Designing a nanobody against a bacterial SWIB domain-containing protein

The target was a bacterial SWIB domain-containing protein: MIKGLTMAEEKGLKKPVKLKADLAAMLNATELPRTEITKKLWDYIKANKLQTKTENGAPENAGKFIVADATLLPIFKNTKSTSKSGKLTDLTNMKEGETINMMQMAAVVGANIEK

The starting nanobody, numbered sequentially rather than by an antibody scheme, was: QVQLQESGGGLVQAGGSLRLSCAASERGASIFPAGWYRQAPGKEREFVATIDYSDDTDYADSVKGRFTISRDNAKNTVYLQMNSLKPEDTAVYYCAAQAFYRDSYNAYWGQGTQVTVSS

Predicted structure:
């Protein structure tokens, strides 16, 4: 149960959404509830030690980052979207071993679900 | 729409403490870590701390041992306890989260709260 939500809000978050092919293959599912998608994705990142605090050699300067391994790379590369504030996130030219800022993960998830 | 509002900043003597709070205006389902960042004048914004859905925490090396991130899910609030403050901690502190709300995932940032540490 997700704390702090009404019964109607919890029901909406439990409704499965269709996953695009790369994410579906990674999670071994064609549909999952939104909260399960993010939980499974984050569990993968933690289990595979794909978090780092540096991108440019300074451990504290640029934020917290996620490394694209072979499994995450195609999922990251599906991401080309504009936020509500007009900020573009374009990961289509990423290479394996490169990183994204952790704050870009919402755009990644959004780009890999249908609708 | 989720909005984040920081509070608890201010002027404090070196060696002192402050507790920052970050409250969300709407309830959201956040599975990704929430965090604190800071930006000093003339510098790039830097990572300070994160706390994830299972309460695992991570810290920038410069604040480890002095700062503690925590949360209260009932209040939909994230905290940053800052002890043994130094002048170099002077910055605007921003709360950040990624949350699912209604039909979309979004990144959210607060407006910032000033922390000034005098010697």
């Amino acid at each position: 149960m997700i704390k702090g939500l009404t019964m109607a809000e919890e029901k909406g978050l439990k409704k499965p959404v269709k996953l695009k092919a790369d994410l579906a293959a990674m999670l071994n599912a064609t549909e999952l509830p939104r909260t399960e998608i993010t939980k499974k994705l984050w569990d993968y990142i933690k289990a595979n030690k794909l978090q780092t605090k540096t991108e440019n050699g300074a451990p504290e300067n640029a934020g917290k980052f996620i490394v694209a391994d072979a499994t995450l790379l195609p999922i990251f590369k599906n991401t080309k979207s504009t936020s509500k504030s007009g900020k573009l996130t374009d990961l289509t030219n990423m290479k394996e071993g490169e990183t994204i800022n952790m704050m870009q993960m919402a755009a990644v998830v959004g780009a890999n679900i249908e609708k | 729409q989720v909005q984040l509002q920081e509070s608890g900043g201010g002027l404090v003597q070196a060696g002192g403490s402050l507790r920052l709070s970050c409250a969300a205006s709407e309830r959201g389902a956040s599975i990704f870590p929430a965090g604190w960042y800071r930006q000093a004048p003339g510098k790039e914004r830097e990572f300070v701390a994160t706390i994830d859905y299972s309460d695992d925490t991570d810290y920038a090396d410069s604040v480890k041992g002095r700062f503690t991130i925590s949360r209260d899910n009932a209040k939909n609030t994230v905290y940053l306890q800052m002890n043994s403050l130094k002048p170099e901690d002077t910055a605007v502190y921003y709360c950040a989260a990624q949350a699912f709300y209604r039909d979309s995932y979004n990144a959210y940032w607060g407006q910032g709260t000033q922390v000034t540490v005098s010697s």

All structures and binding outcomes here are predictions, with no experimental measurements behind them.

For the Q98L and F100L variant, predicted affinity rose relative to the starting design, making it the baseline for further mutations. Both positions sat in the binder's CDR3 loop. Gln98 had hydrogen bonded to the backbone of target Met102, Met105 and Ala106, while Leu98 simply rested against target Met103, a good match for a nonpolar side chain. Leu100 kept the phenylalanine's contacts with target Leu13 and Arg34 and added Thr35. The whole binder also shifted, so neither mutation could take the credit alone.

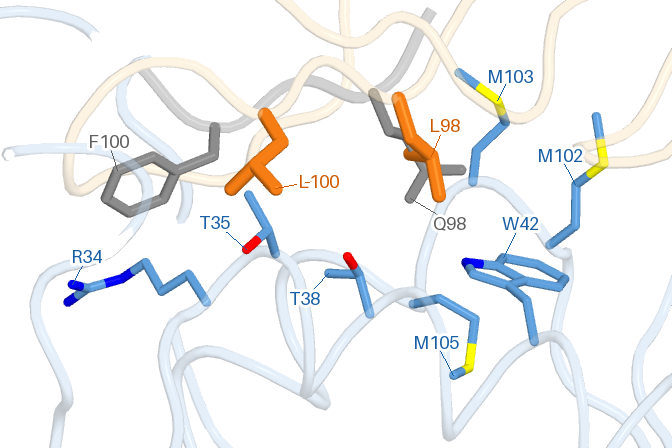
Q98L and F100L, with old side chains in gray, new ones in orange, and target residues including Arg34, Thr35 and Met103 in blue. Only one of the repeated predictions is pictured each time, with dashes for its possible hydrogen bonds; a bond that most other predictions lack is treated as absent in the text.

The predicted effect of D58G, Y105H and Y108L on binding was severely detrimental, and the baseline stood. The design could not be placed reliably on the target, leaving only the old contacts as clues. In CDR2, Asp58 had formed salt bridges with target Lys53 and Lys64, which glycine cannot do. In CDR3, Tyr105 had lain against target Thr38, Ala106 and Val109 and hydrogen bonded to Trp42, whereas binder Tyr108 had been peripheral.

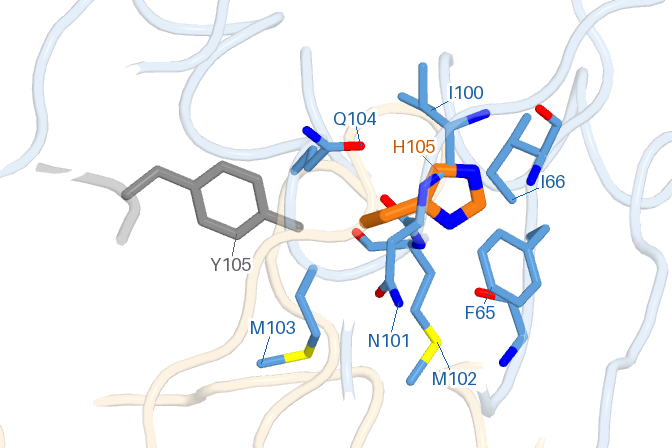
Y105H laid onto the earlier design's pose, with target residues including Lys64, Met102 and Met103.

Once S54D, Y105F and N106G were in the sequence, predicted affinity was much lower. In CDR2, Asp54 turned a hydrogen bond with target Lys46 into a salt bridge, but brought its negative charge near target Asp43. Binder Phe105 kept the tyrosine's packing without its hydrogen bond to target Trp42. Position 106 in CDR3 only grazed the target either way, though glycine may have loosened the loop. None of these mutations was kept.

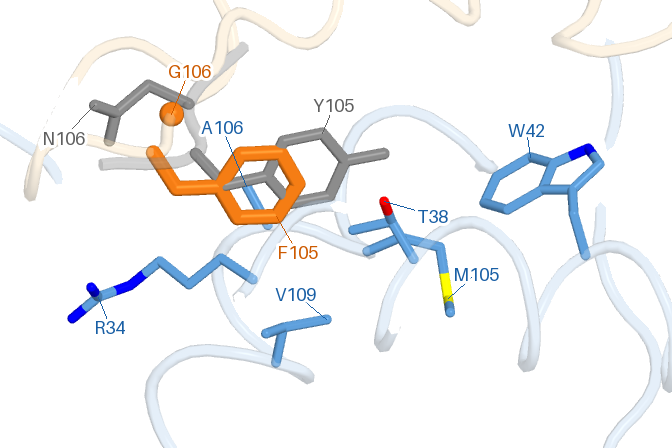
Y105F and N106G near target Thr38, Trp42, Ala106 and Val109.

For the S54D and S104Q variant, modelled affinity fell below the baseline. This time binder Asp54 lost the serine's hydrogen bond to target Lys46 and sat near Asp43 with no salt bridge to offset the likely repulsion. In CDR3, Ser104 had only brushed target Arg34, and Gln104 found no lasting partner.

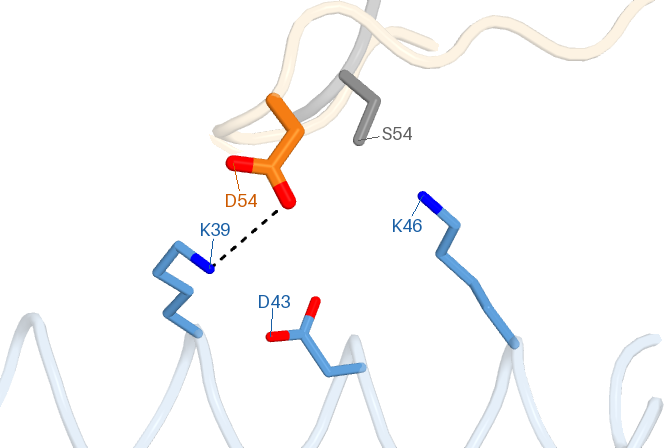
S54D beside target Lys39, Asp43 and Lys46.

The computed effect of P33Y, S54D and L100F was favorable, and this design became the baseline. In CDR1, Tyr33 kept the proline's contacts with target Trp42 and Met102 and added a hydrogen bond to Gln51. The restored Phe100 reached target Thr38 as well as Leu13, Arg34 and Thr35, while binder Asp54 paired with target Lys46, still close to Asp43. Elsewhere, binder Phe32 gained packing against target Lys39 and Trp42, and binder Tyr105 lost its hydrogen bond. Since S54D had also appeared in losing designs, the added rings seemed the likelier source of the gain.

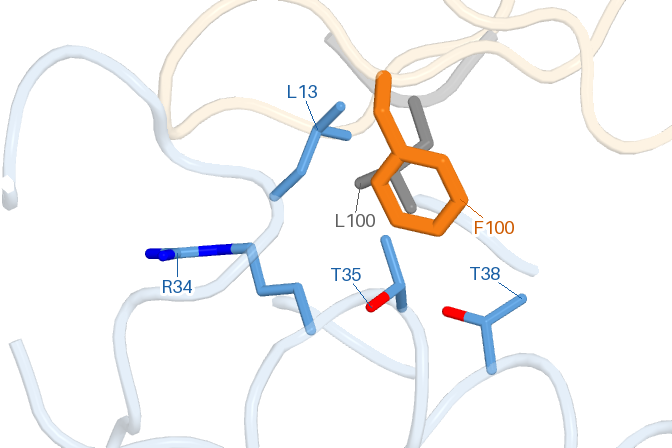
L100F among target Leu13, Arg34, Thr35 and Thr38.

With Y53K, L98Y and R102G in place, affinity was expected to be far lower, and no dependable binding arrangement emerged. In CDR2, Tyr53 had packed against target Lys39, Trp42 and Lys46 and hydrogen bonded to Asp43, so a lysine there would give up the ring and put a positive charge beside target lysines. Binder Tyr98 may have been too bulky next to target Met103. In CDR3, Arg102 had bonded to target Leu13 backbone to backbone, a link that a flexible glycine might unsettle.

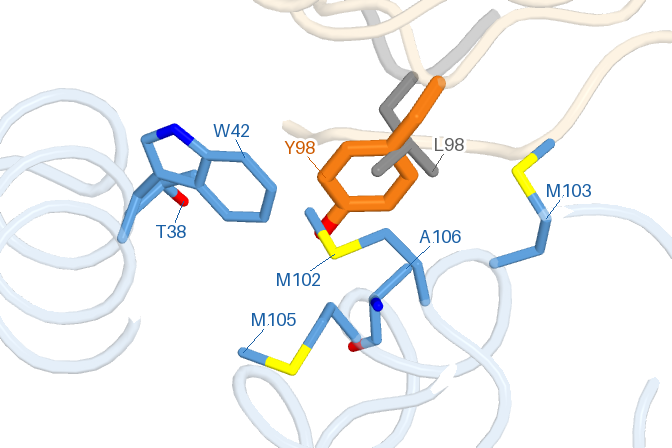
L98Y near target Trp42, Met102, Met103 and Met105.

For the A29V, S104Q and Y105F variant, predicted affinity rose, and all three mutations entered the baseline. Binder Phe105 packed against target Trp42 in addition to Thr38, Ala106 and Val109, a largely nonpolar patch suited to a plain ring. Binder Gln104 now skimmed target Leu13 and Arg34, while position 29 in CDR1 had no stable contact before or after. In the framework, Phe47 and Ala60 picked up target Asn61, and binder Asp61 lost its salt bridge to target Lys53. Both Y105F and S104Q had featured in earlier losses, so their value probably depended on the surrounding sequence.

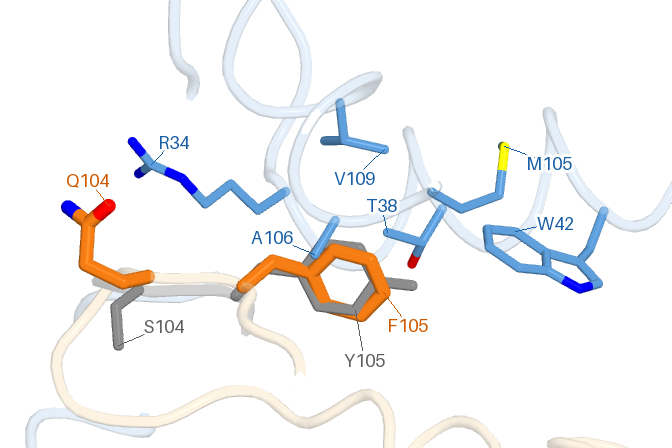
Y105F and S104Q with target Arg34, Thr38, Trp42, Ala106 and Val109.

The effect of F32V and F105Y on modelled binding was detrimental. Binder Phe32 had spanned target Thr38, Lys39 and Trp42, but the short Val32 hardly reached Thr38. Binder Tyr105 also lost contact with Trp42. The binder's Tyr33 and Asp52 moved against that tryptophan, apparently without making up the difference.

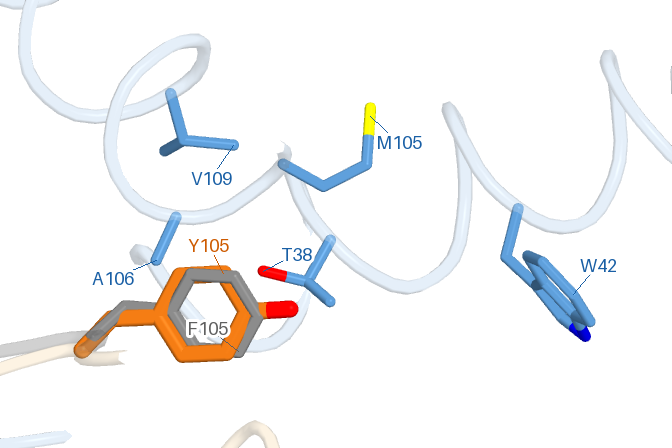
F105Y beside target Thr38, Trp42, Ala106 and Val109.

Once F32A, F100I and N106Y were introduced, computed affinity was much lower. Binder Ala32 retained only a faint touch on target Thr38, and binder Ile100 held target Leu13, Arg34 and Thr35 but not Thr38. Binder Tyr106 remained as marginal as the asparagine. Removing both phenylalanine rings from this helical surface was the likely cost.

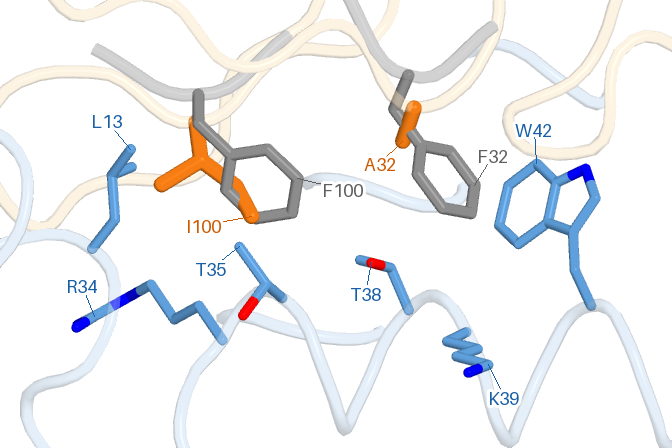
F100I and F32A near target Leu13, Arg34, Thr38 and Trp42.

For the Y33Q, D52W and Q104L variant, predicted affinity fell steeply. In CDR2, Trp52 packed against target Trp42, Gln51 and Met102 but gave up the aspartate's salt bridge to Lys46. Binder Gln33 left target Met102 for packing and a hydrogen bond with Trp42, and binder Leu104 stayed at the fringe. Binder Phe47 and Tyr53 also lost hydrogen bonds to the target backbone, suggesting that the added bulk disturbed the wider fit.

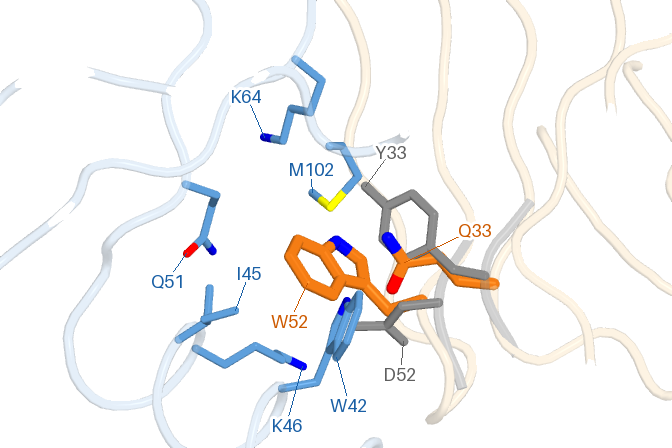
D52W and Y33Q among target Trp42, Lys46, Gln51 and Met102.

The predicted effect of T50I and F105Q was strongly unfavorable, and the complex could not be modelled with confidence. In CDR2, Thr50 had scarcely met target Lys64, whereas binder Phe105 had covered target Thr38, Trp42, Ala106 and Val109. A polar glutamine would plausibly suit that patch poorly, although harm from binder Ile50 could not be excluded.

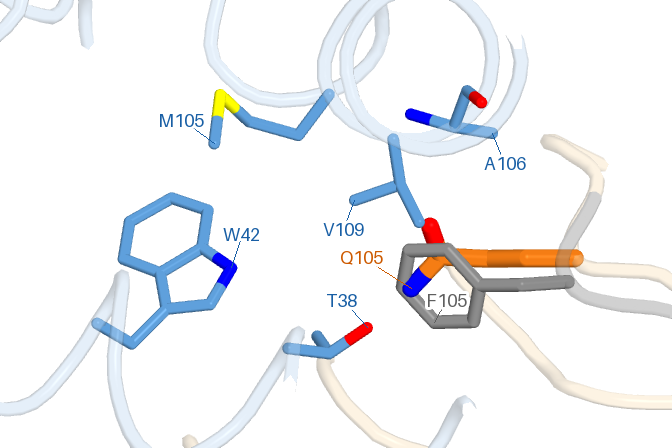
F105Q with target Thr38, Trp42, Ala106 and Val109.

With D58Y, Y59W and N106I in the sequence, expected affinity was lower. Binder Tyr58 leaned on target Lys64 but could not replace the aspartate's salt bridges to Lys53 and Lys64. Its CDR2 neighbor Trp59 lost the backbone hydrogen bond to target Lys53, and binder Ile106 remained peripheral. Framework Asp61 regained its salt bridge with that lysine, perhaps cushioning the loss.

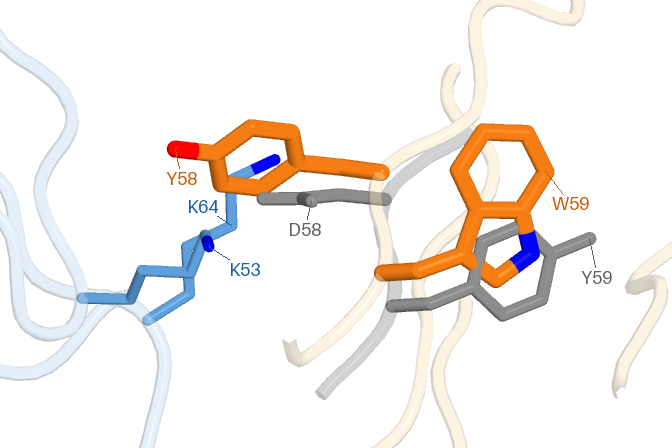
D58Y and Y59W beside target Lys53 and Lys64.

For the F32L, A97M and F100Y variant, computed affinity dropped. Binder Leu32 kept target Thr38 and Trp42 but lost Lys39. Binder Tyr100 gained hydrogen bonds to target Thr38 and the Arg34 backbone while leaving Leu13, and binder Asp103 lost its hold on target Gly12 and Leu13. In CDR3, Met97 only brushed target Met103, as alanine had. The new polar contacts seemingly did not repay what was lost.

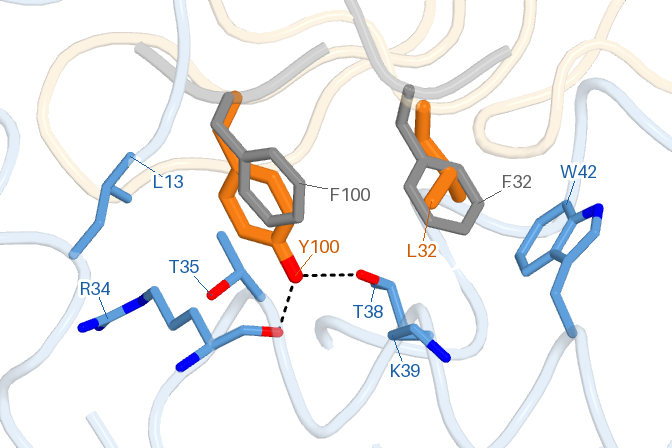
F100Y and F32L near target Leu13, Arg34, Thr38, Lys39 and Trp42.

The modelled effect of G28D and D54L was highly detrimental. In CDR1, Gly28 had made no regular contact, while Asp28 lay against target Glu9, an unpromising pairing of acids. Binder Leu54 escaped the like charge of target Asp43 but forfeited the salt bridge to Lys46, and neighboring binder Tyr53 lost part of its grip. Either mutation could have been responsible.

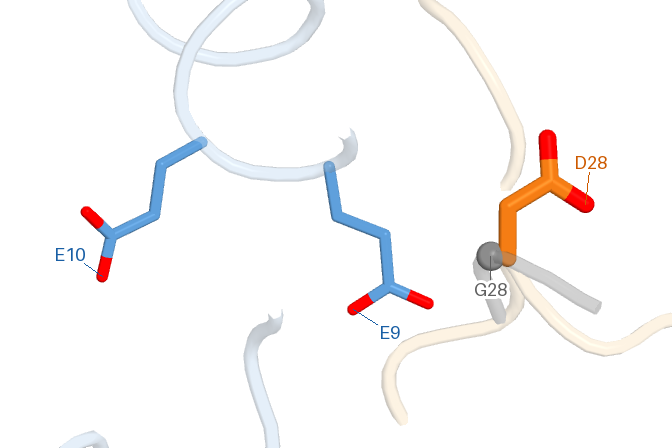
G28D next to target Glu9 and Glu10.

Once Y33L, L98E and F100I were present, predicted affinity was far lower. Binder Glu98 left target Trp42, kept Met103 and hydrogen bonded to the backbone of Met105 and Ala106. Those bonds probably could not pay for placing a charge among methionines. Binder Ile100 again fell short of target Thr38, while binder Leu33 kept target Met102 and added Trp42.

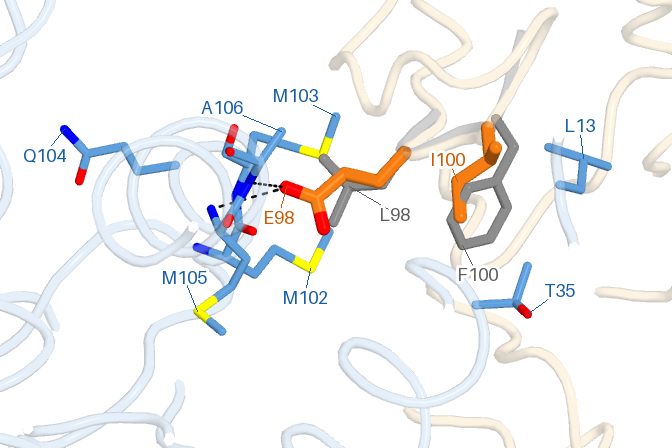
L98E and F100I with target Leu13, Thr35, Met103, Met105 and Ala106.

For the L98E, F100I and N106E variant, expected affinity also fell sharply. Binder Glu98 made the same backbone bonds, Ile100 again missed target Thr38, and binder Glu106 hardly engaged the target. Because binder Tyr33 was intact this time, suspicion settled on the shared pair of mutations, though their effects could not be separated.

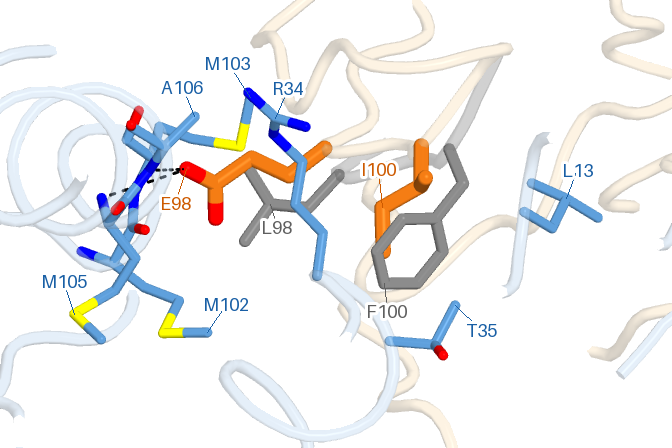
L98E and F100I near target Leu13, Arg34, Met103 and Met105.

The computed effect of D54L, D103K and N106M was very damaging. In CDR3, Asp103 had touched target Gly12, hydrogen bonded to the Leu13 backbone and used its own backbone to bond with Arg34. A lysine might be repelled by that arginine. The binder shifted, leaving its Lys103 loosely near target Trp42 and Gln51, its Leu54 on target Ala107 instead of Lys46, and its Met106 without a steady partner.

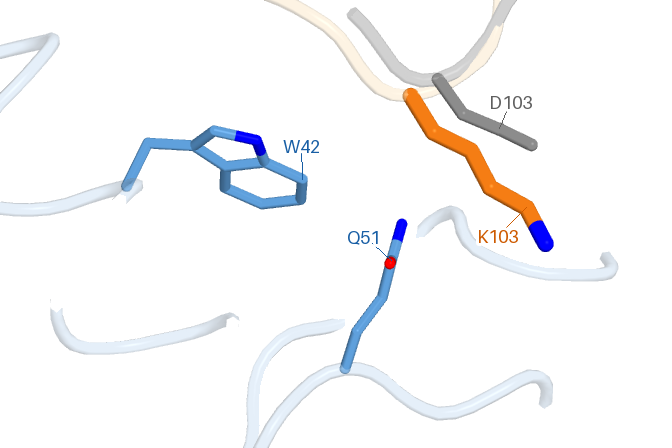
D103K near target Trp42 and Gln51, with the old binder laid onto the new pose.

With R102F, A107F and Y108F in CDR3, predicted affinity was much lower. Binder Phe102 reached target Ala8 and Glu9, where the baseline's arginine had no consistent contact. Binder Phe107 pressed more closely on target Met103, and binder Phe108 drifted away from it. These local changes did not explain the drop, though the contacts lost by binder Phe47 and Tyr53 may have mattered.

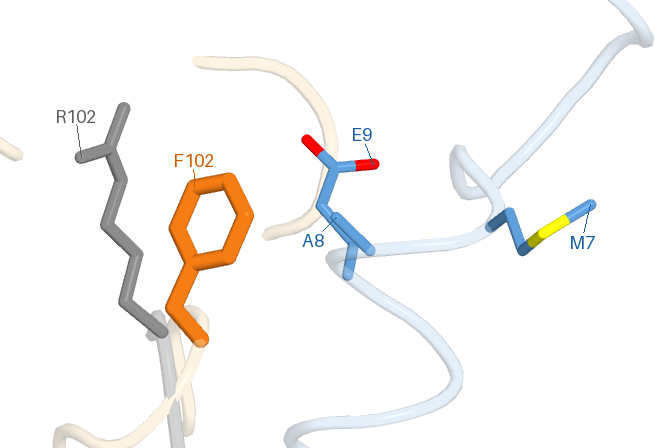
R102F beside target Met7, Ala8 and Glu9.

For the F100H, N106Y and Y108F variant, predicted affinity stayed about level, and the baseline was retained. Binder His100 preserved the phenylalanine's contacts with target Leu13, Arg34, Thr35 and Thr38 and added a hydrogen bond to Thr38, suggesting that another flat ring could serve here. Binder Tyr106 and Phe108 stayed at the edge of the interface, while binder Asp103 let go of target Gly12 and Leu13.

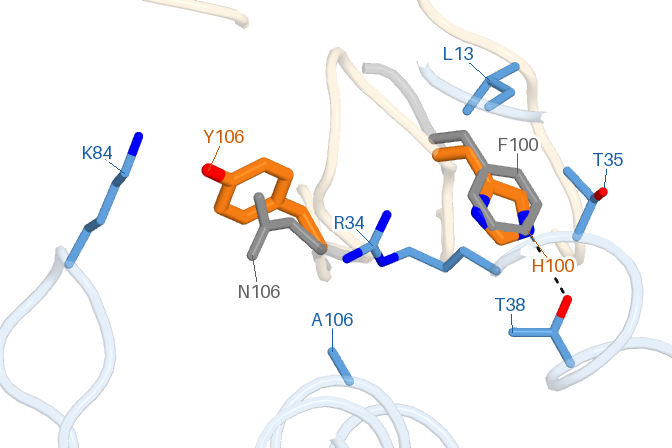
F100H and N106Y with target Leu13, Arg34, Thr35, Thr38 and Ala106.

The best design overall carried A29V, P33Y, S54D, Q98L, S104Q and Y105F, with Phe100 restored, and was predicted to bind far better than the starting nanobody: QVQLQESGGGLVQAGGSLRLSCAASERGVSIFYAGWYRQAPGKEREFVATIDYDDDTDYADSVKGRFTISRDNAKNTVYLQMNSLKPEDTAVYYCAALAFYRDQFNAYWGQGTQVTVSS

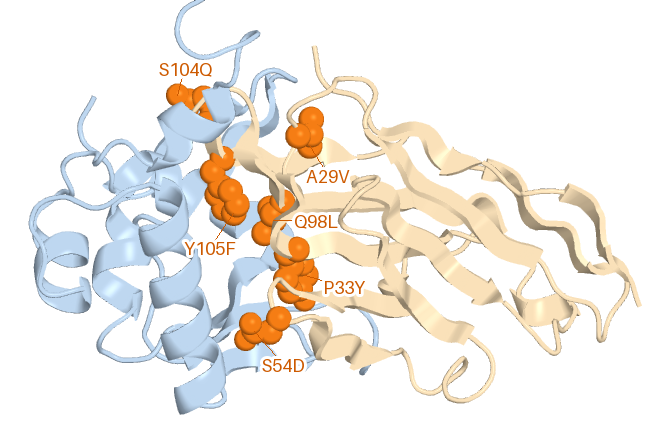
The final complex, with the target in pale blue, the binder in pale orange and side chains that differ from the start as orange spheres.

In the confidently modelled final interface, the predictions favored aromatic rings around target Thr38 and Trp42. The binder supplied them through Phe32, Phe100 and Phe105, along with Tyr53, which also hydrogen bonded to target Asp43. Histidine appeared tolerable at binder position 100. Target Met102 and Met103 suited nonpolar or aromatic partners, namely the binder's Tyr33, Ala96, Leu98 and Trp109, while framework Phe47 covered the target loop around Asn61.

The predictions also favored acidic CDR2 side chains facing the target's lysines, with binder Asp52, Asp54 and Asp56 at target Lys46 and binder Asp58 at target Lys53 and Lys64. In CDR3, Asp103 tied the loop to target Leu13 and Arg34. The binder changes they disfavored included shrinking Phe32, putting a charge at position 98, placing histidine or glutamine at 105, and replacing the aspartates at 52, 54, 58 or 103. Every design combined mutations, so these preferences remained inferences, but new hydrogen bonds or extra bulk repeatedly failed to raise predicted affinity when established packing and salt bridges were given up.